# Mutating a nanobody against 2-oxoglutarate ferredoxin oxidoreductase subunit delta

The surface this nanobody covered on the delta subunit of bacterial 2-oxoglutarate ferredoxin oxidoreductase was made of a hydrophobic helix, a second helical segment, neighboring loops and the C-terminal strand. All structures and outcomes here came from a structural model and remain unverified predictions.

Target: MAKVSILEKYCKSCGLCIDVCPKKLLEIGDKSNQKGYFTVICKDQDKCTGCALCGMVCPDVAIEVYK

Starting nanobody: QVQLVESGGGLVQAGDSLRLSCAASGRTDSDGPDGWFRQALGKEREFVAVIDDEYDVTYYTDSVKGRFTISRDNAKNTVYLQMNSLKPEDTAVYYCARTKLLYDDDGHYYYHGFYWGQGTQVTVSS

A model of the two together, with the target as the first chain:
């Protein structure tokens, strides 16, 4: 099944992945990483299609997408 | 492994158009998205445009929306970037990229990281 995994230590909360997701499944979460960034979460993994657009736009290479 | 080769760059004047091509060759086993990035002198590489593999869903950085169009020809394994109404601030080396398809220890495939082309220079004079 498709899913998206955010590598929290690399995420810097830029929001590009949120904007690009065609299913609008990503949002800024309420937990910060050790560098103080509120990291992105997926709010409904069951709707993820595995398209990987979010990973493509992430400048910090913080996203793994399973298909 | 995948090899990506960009072409179509050059020197043009503001207002002109260019079409970049990115031909993929080698063992092409990815069905993830393709994209274009650019890097201006003294700046970090930035996202320009992406297109997904299945539905041709596109997304563009704000500064190019309405002027640039990404497209794909699957029969030629080629991705294009049509650049219209070029501005001097579009001057950069343009890179095409494809996500890497990786394999975990449990046999699951996932996308992480990029294959990059060599880059093609686009210079827009005023």
């Amino acid at each position: 099944m498709a899913k998206v995994s955010i590598l929290e230590k690399y995420c810097k909360s830029c929001g590009l992945c949120i904007d690009v997701c065609p299913k609008k499944l990503l949002e800024i979460g309420d937990k910060s990483n050790q560098k103080g960034y509120f990291t992105v979460i997926c709010k409904d993994q069951d709707k993820c299609t595995g398209c990987a657009l979010c990973g493509m736009v992430c400048p910090d290479v913080a996203i793994e997408v399973y298909k | 492994q995948v090899q990506l080769v960009e072409s179509g760059g050059g020197l043009v004047q503001a207002g002109d158009s260019l079409r970049l091509s990115c031909a993929a060759s080698g063992r092409t086993d990815s069905d993830g998205p393709d994209g274009w990035f650019r890097q201006a002198l003294g700046k970090e590489r930035e996202f320009v445009a992406v297109i997904d593999d299945e539905y041709d869903v596109t997304y563009y950085t704000d500064s190019v929306k309405g002027r640039f169009t990404i497209s794909r020809d699957n029969a030629k394994n080629t991705v294009y970037l049509q650049m219209n109404s070029l501005k001097p601030e579009d001057t950069a080396v343009y890179y095409c990229a494809r996500t890497k398809l990786l394999y975990d220890d449990d046999g699951h495939y996932y996308y992480h990281g990029f294959y990059w082309g060599q880059g093609t220079q686009v210079t827009v004079s005023s």

Numbering is sequential along each chain, with no antibody scheme applied. Initially, the binder's CDR1, CDR2 and framework gathered around target helix residues Leu53, Met56 and Val57, while CDR3 ran along target Glu64 to Lys67. Each trial was built on and compared with the parent, the best design up to that point.

## Trial 1: P33Q, G35N, Y59D, F114W

These four mutations gave a large predicted loss, with no reliable binding pose. The binder's Pro33, Gly35 and Phe114 had all bordered target Met56, so larger residues may have crowded it. Y59D also put a negative charge where tyrosine had touched target Asp19.

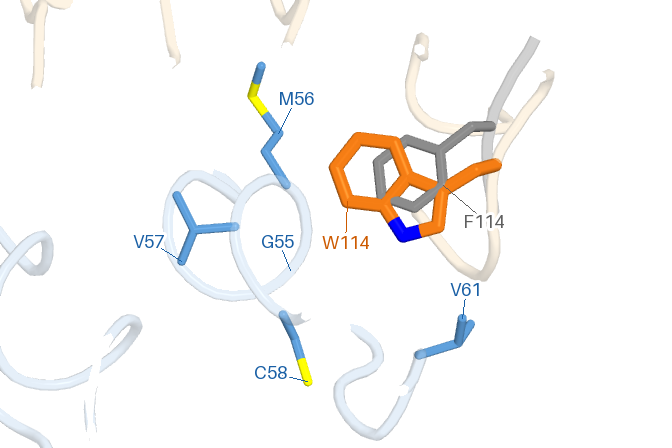
F114W near target Met56 and Val61, with the old side chain gray, the new one orange and target residues blue. Each close-up shows one of several predicted models, with close polar atoms joined by dashes; the discussion ignores those that don't recur across predictions.

## Trial 2: P33V, H108E, Y109H, Y110L

The calculation strongly disfavored this set and could not place it confidently. CDR1's Pro33 had rested on target Ala52, Leu53 and Met56, and CDR3's His108 and Tyr110 on target Tyr66. Both patches changed, so neither could be blamed alone.

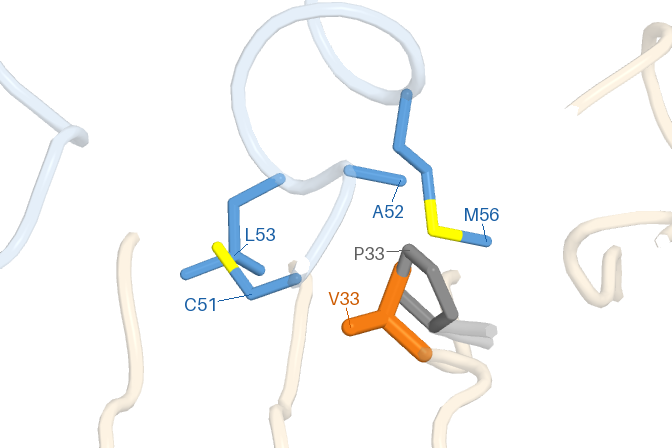
P33V beside target Ala52, Leu53 and Met56.

## Trial 3: V57F

V57F left the prediction essentially unchanged and was not kept. The CDR2 valine had touched target Leu53, and phenylalanine additionally reached Val20 and Pro22. Losses elsewhere, between binder Val50 and target Val57 and between binder Tyr111 and target Lys67, may have offset that.

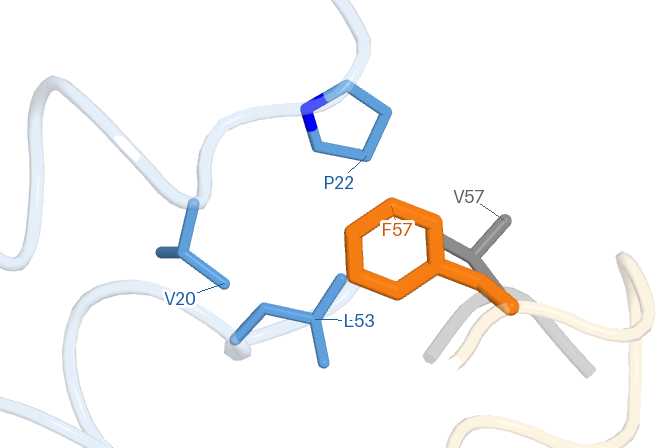
V57F with target Val20, Pro22 and Leu53.

## Trial 4: D34Y, Y59N, D104G

This trio came out level with the parent, which stayed. In CDR2, Asn59 kept the tyrosine's contact with target Val20 and traded packing on Asp19 for a hydrogen bond to its backbone. Binder positions 34 and 104 were marginal before and after.

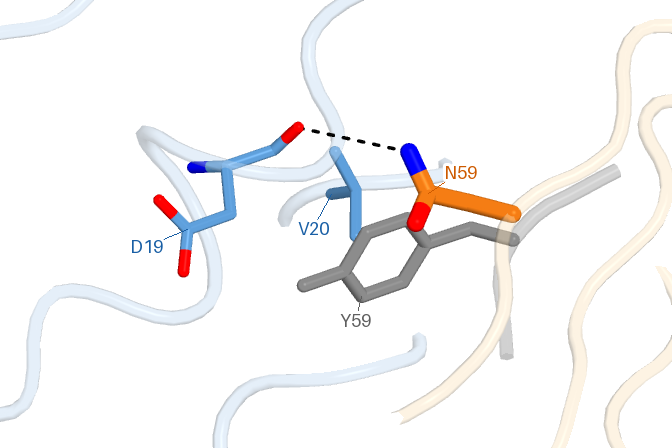
Y59N with target Asp19 and Val20.

## Trial 5: G35R

G35R made a much poorer predicted binder, without a dependable pose. This CDR1 glycine had only grazed target Met56. A long, charged side chain probably could not fit beside that hydrophobic residue.

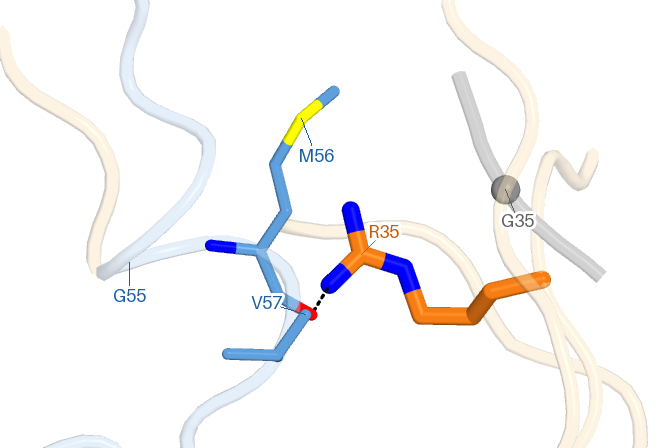
G35R near target Gly55, Met56 and Val57.

## Trial 6: P33V, E54D, R98V, H108L

The combination fell far behind in the prediction. Val33 retained target Ala52 and Met56 but missed Leu53. In CDR2, the shorter Asp54 lost glutamate's salt bridge to target Lys67, and in CDR3, Leu108 lost histidine's contact with Tyr66. Binder position 98 remained peripheral.

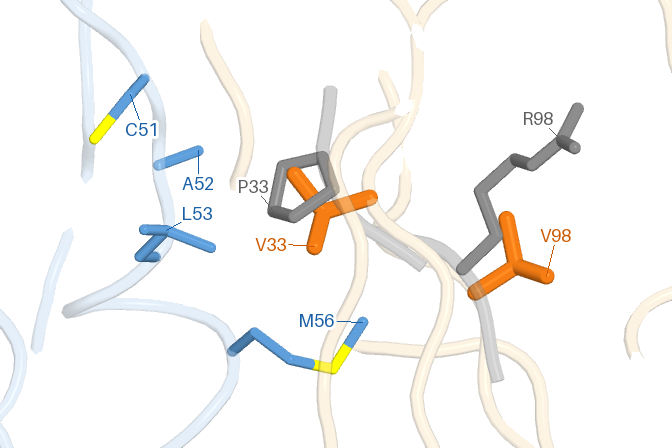
P33V and R98V with target Ala52, Leu53 and Met56.

## Trial 7: D31N, Y55G, Y109V, F114Y

These mutations were neutral in the calculation and were dropped. CDR3's Tyr114 preserved phenylalanine's packing on target Met56 and Val61, adding hydrogen bonds to the backbone of Gly55, Met56 and Cys58. Burying a hydroxyl costs desolvation, which might have canceled the benefit. The other sites had little target contact.

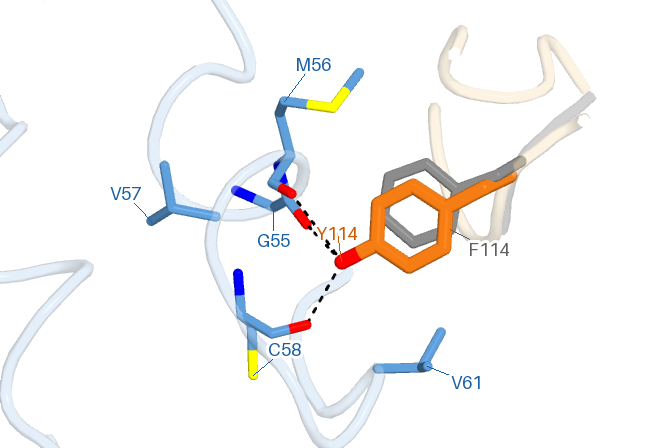
F114Y among target Gly55, Met56, Cys58 and Val61.

## Trial 8: Y59R

Y59R produced a predicted gain and became the parent. Tyrosine had lain against target Asp19 and Val20, whereas arginine packed on Val20 and hydrogen-bonded to its backbone. A long hydrogen-bond donor plausibly suited an exposed carbonyl near an acidic residue. Binder Asp52 also picked up target Cys51, while Pro33 left Leu53.

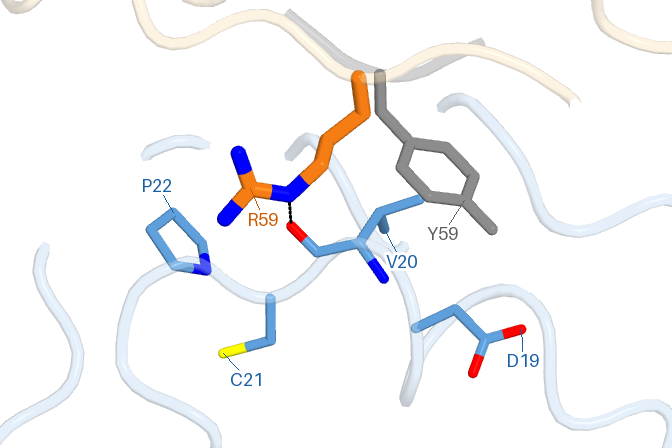
Y59R with target Asp19, Val20 and Pro22.

## Trial 9: P33L, G35A, D52W, H112L

A large predicted loss followed, and no convincing pose emerged. Binder Asp52 had sat against target Cys51 and Leu53, where tryptophan may have been too bulky. Leu112 could not supply histidine's side-chain hydrogen bond to the target Val61 backbone, and both CDR1 residues beside Met56 grew.

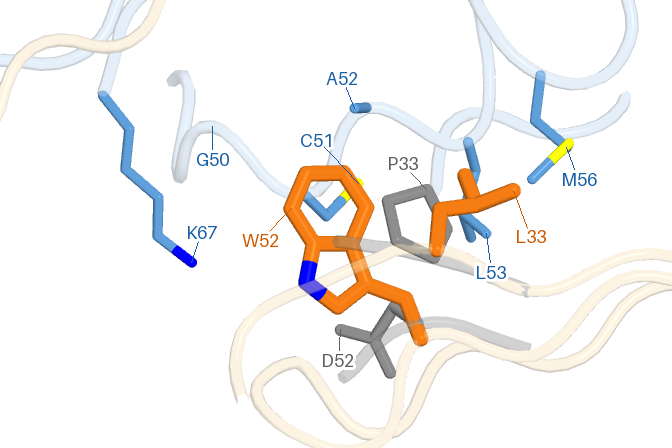
D52W and P33L near target Cys51, Leu53 and Met56, with the variant overlaid on the parent's pose.

## Trial 10: D104E, Y109S, Y110N

These CDR3 mutations were disfavored by the calculation. Ser109 replaced tyrosine's packing on target Lys67 with a backbone hydrogen bond, Asn110 largely gave up Glu64 and Tyr66, and Glu104 made no lasting contact. Removing aromatic cover from the target strand was a likely cost.

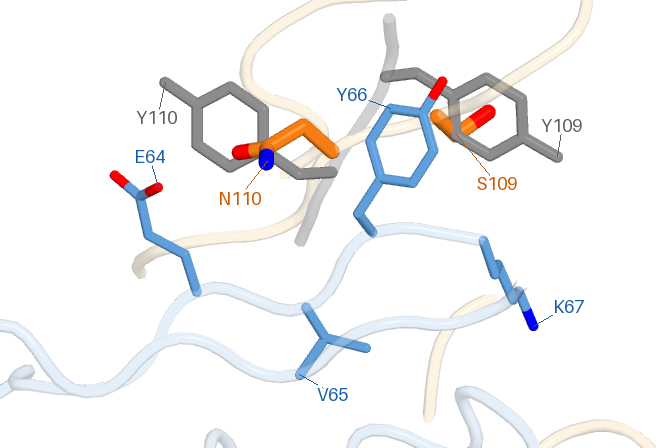
Y110N and Y109S along target Glu64 to Lys67.

## Trial 11: R59P

R59P came out far behind in the prediction. Proline still touched target Val20 but could not donate arginine's hydrogen bond. Its constrained backbone may also have distorted CDR2, since binder Val50, Asp52 and Asp53 all lost contacts, including Asp53's salt bridge to target Lys67.

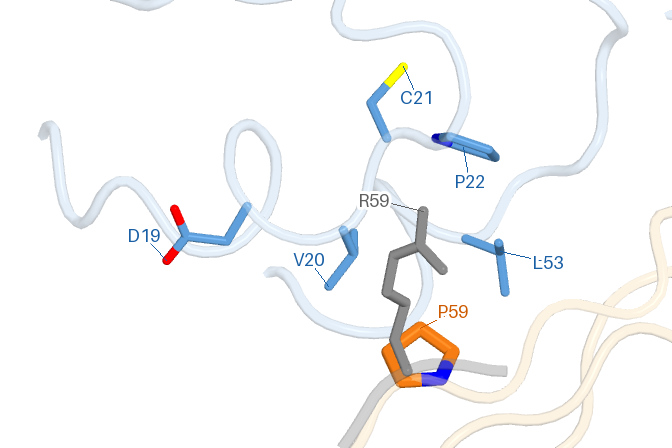
R59P with target Asp19, Val20 and Pro22.

## Trial 12: P33F

The calculation went heavily against P33F and found no trustworthy pose. The compact proline had fitted against target Ala52 and Met56. Phenylalanine probably overfilled that space, and may have released a useful constraint on CDR1.

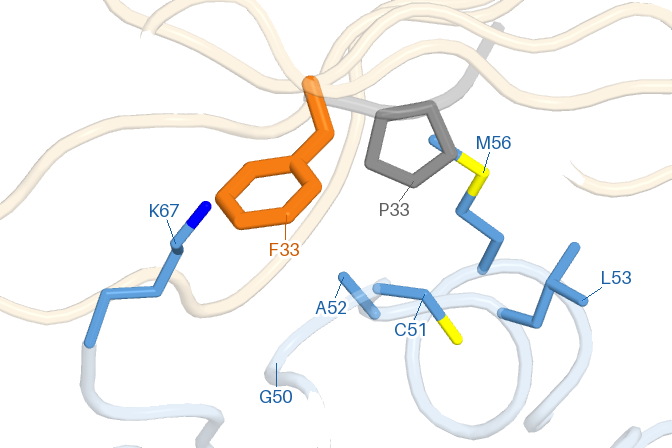
P33F near target Ala52, Leu53 and Met56.

## Trial 13: R59K, D104T, Y111R

This variant was a poorer predicted binder. Lys59 kept the charge and the packing on target Val20, but not the hydrogen bond. CDR3's Arg111 retained the backbone pairing with target Val65 but lost contact with the like-charged Lys67, as did binder Asp53. Thr104 stayed clear of the target.

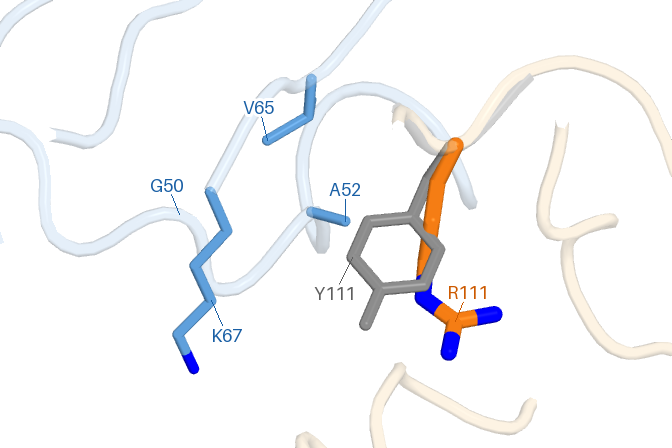
Y111R with target Ala52, Val65 and Lys67.

## Trial 14: V57I, R59Y, Y109V

Together these gave a predicted loss. Binder Ile57 touched target Pro22 and Leu53 just as valine had, and Val109 only brushed the strand where tyrosine had packed on Lys67. Restoring Tyr59 removed the hydrogen bond to target Val20, reversing the earlier gain, and probably contributed.

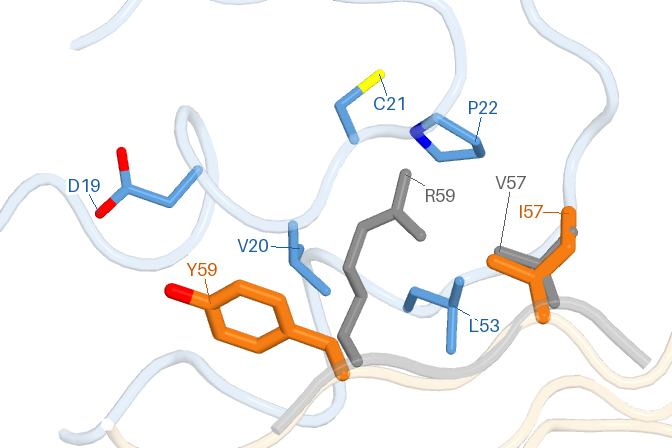
R59Y and V57I with target Asp19, Val20, Pro22 and Leu53.

## Trial 15: H112S

H112S came out behind in the prediction. Histidine had hydrogen-bonded to the target Val61 backbone and packed against Val61 and Glu64. Serine, though also polar, was apparently too short for either job, and nearby binder Phe114 lost Val61 too.

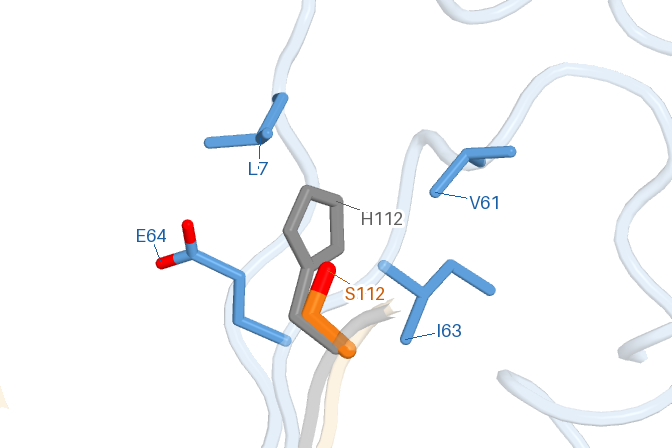
H112S with target Val61, Ile63 and Glu64.

## Trial 16: D34S, V57F, L101G

The calculation favored this set, making it the parent. Binder Phe57 kept target Pro22 and exchanged Leu53 for Cys51. Arg59 also reached Pro22, and Tyr109 swapped packing on Lys67 for a backbone hydrogen bond. Ser34 and Gly101 made little or no contact. V57F alone had been neutral earlier, so the gain might have depended on Arg59 or on indirect effects of the other mutations.

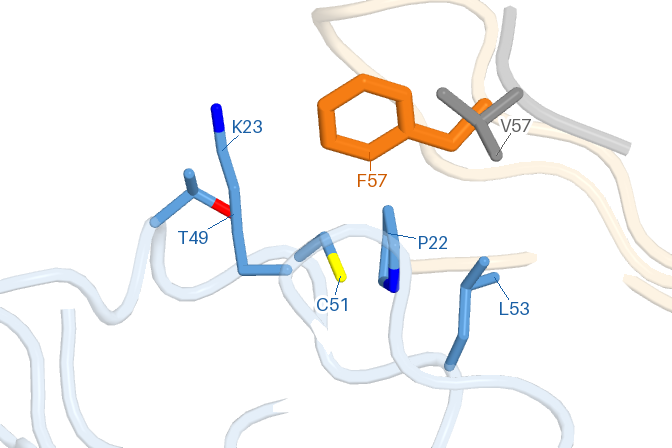
V57F with target Pro22, Cys51 and Leu53.

## Trial 17: I51W, R59V, R98Y, Y111I

These four made a far poorer predicted binder. Val59 lost arginine's hydrogen bond and most of its packing on target Val20 and Pro22, while Ile111 preserved tyrosine's contacts. Trp51 and Tyr98 did not engage the target but could have disturbed the binder's loops. New contacts from binder Tyr55 to target Thr49 and Cys51 did not compensate.

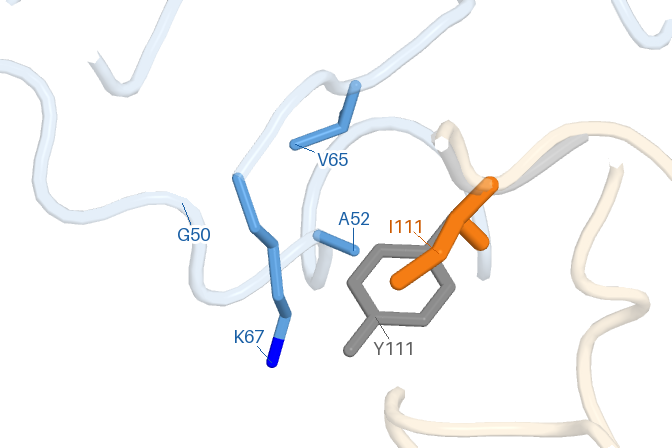
Y111I with target Ala52, Val65 and Lys67.

## Trial 18: P33M, V50Y, D52Y, F57I

This set was strongly disfavored by the calculation, leaving the pose unresolved. Binder Val50 had nestled against target Leu53, Met56 and Val57, with Pro33 and Asp52 on the same patch. Enlarging all three probably obstructed the helix, and Ile57 removed the ring beside target Pro22.

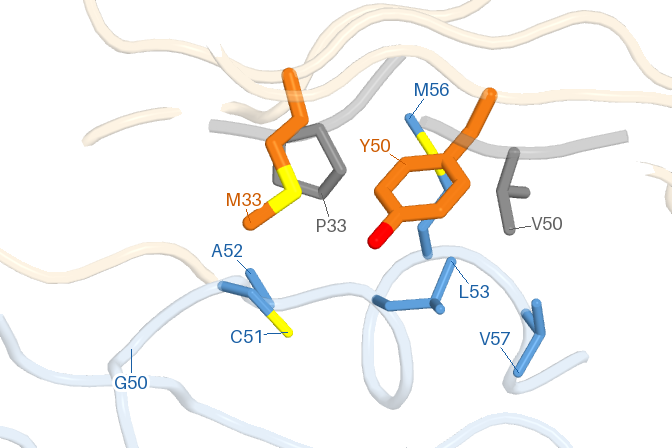
P33M and V50Y near target Leu53, Met56 and Val57.

## Trial 19: G32A, Y55G, A97M, T99P

The group came out ahead in the prediction and was kept. In CDR3, Met97 packed on target Met56, which alanine had only skimmed, and Pro99 retained threonine's contact there. Better hydrophobic enclosure may have helped, although no mutation was tested alone. Ala32 made no steady contact, and Gly55 gave up tyrosine's contact with target Thr49. Binder Phe37 also left Met56, and Glu54 lost its salt bridge to Lys67.

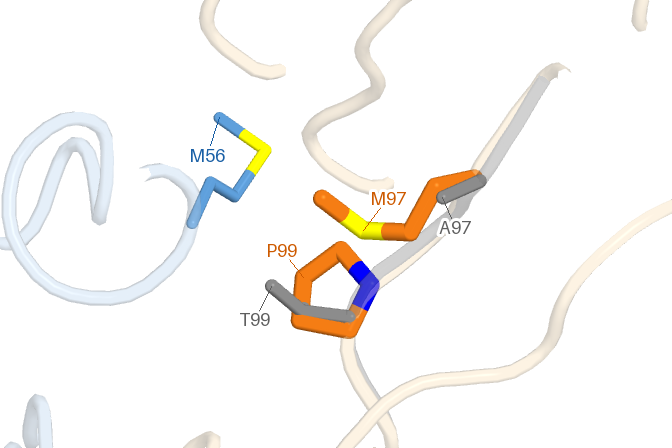
T99P and A97M beside target Met56.

## The best design

The design from trial 19 was the best overall, a far better predicted binder than the start, with a confidently modelled interface. It carried G32A, D34S, Y55G, V57F, Y59R, A97M, T99P and L101G.

Final nanobody: QVQLVESGGGLVQAGDSLRLSCAASGRTDSDAPSGWFRQALGKEREFVAVIDDEGDFTRYTDSVKGRFTISRDNAKNTVYLQMNSLKPEDTAVYYCMRPKGLYDDDGHYYYHGFYWGQGTQVTVSS

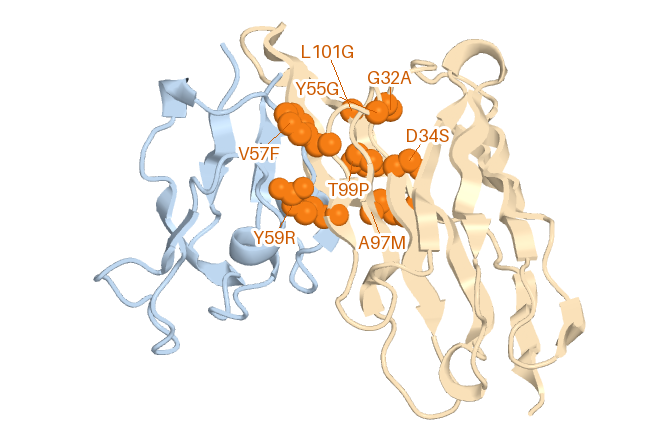
The whole complex, with the target pale blue, the binder pale orange and side chains that differ from the start as orange spheres.

## What this target wants from a binder

The predictions favored close hydrophobic packing around target Met56, supplied by binder Pro33, Val50, Met97, Pro99 and Phe114. At target Val20 and Pro22, they favored Arg59, which combined packing with a backbone hydrogen bond, flanked by the aromatic Phe47 and Phe57.

Along the target's C-terminal strand, the preferred CDR3 made backbone hydrogen bonds from positions 109 and 111 and covered Tyr66 with the rings of His108 and Tyr110. His112 supplied the reach to bond to target Val61, and the acidic Asp53 paired with target Lys67.

The clearest things to avoid were bulk at binder positions 33 and 35, proline at 59 and a short side chain at 112. Every variant that replaced Pro33 or Gly35 fared much worse in the prediction, although most carried other mutations too.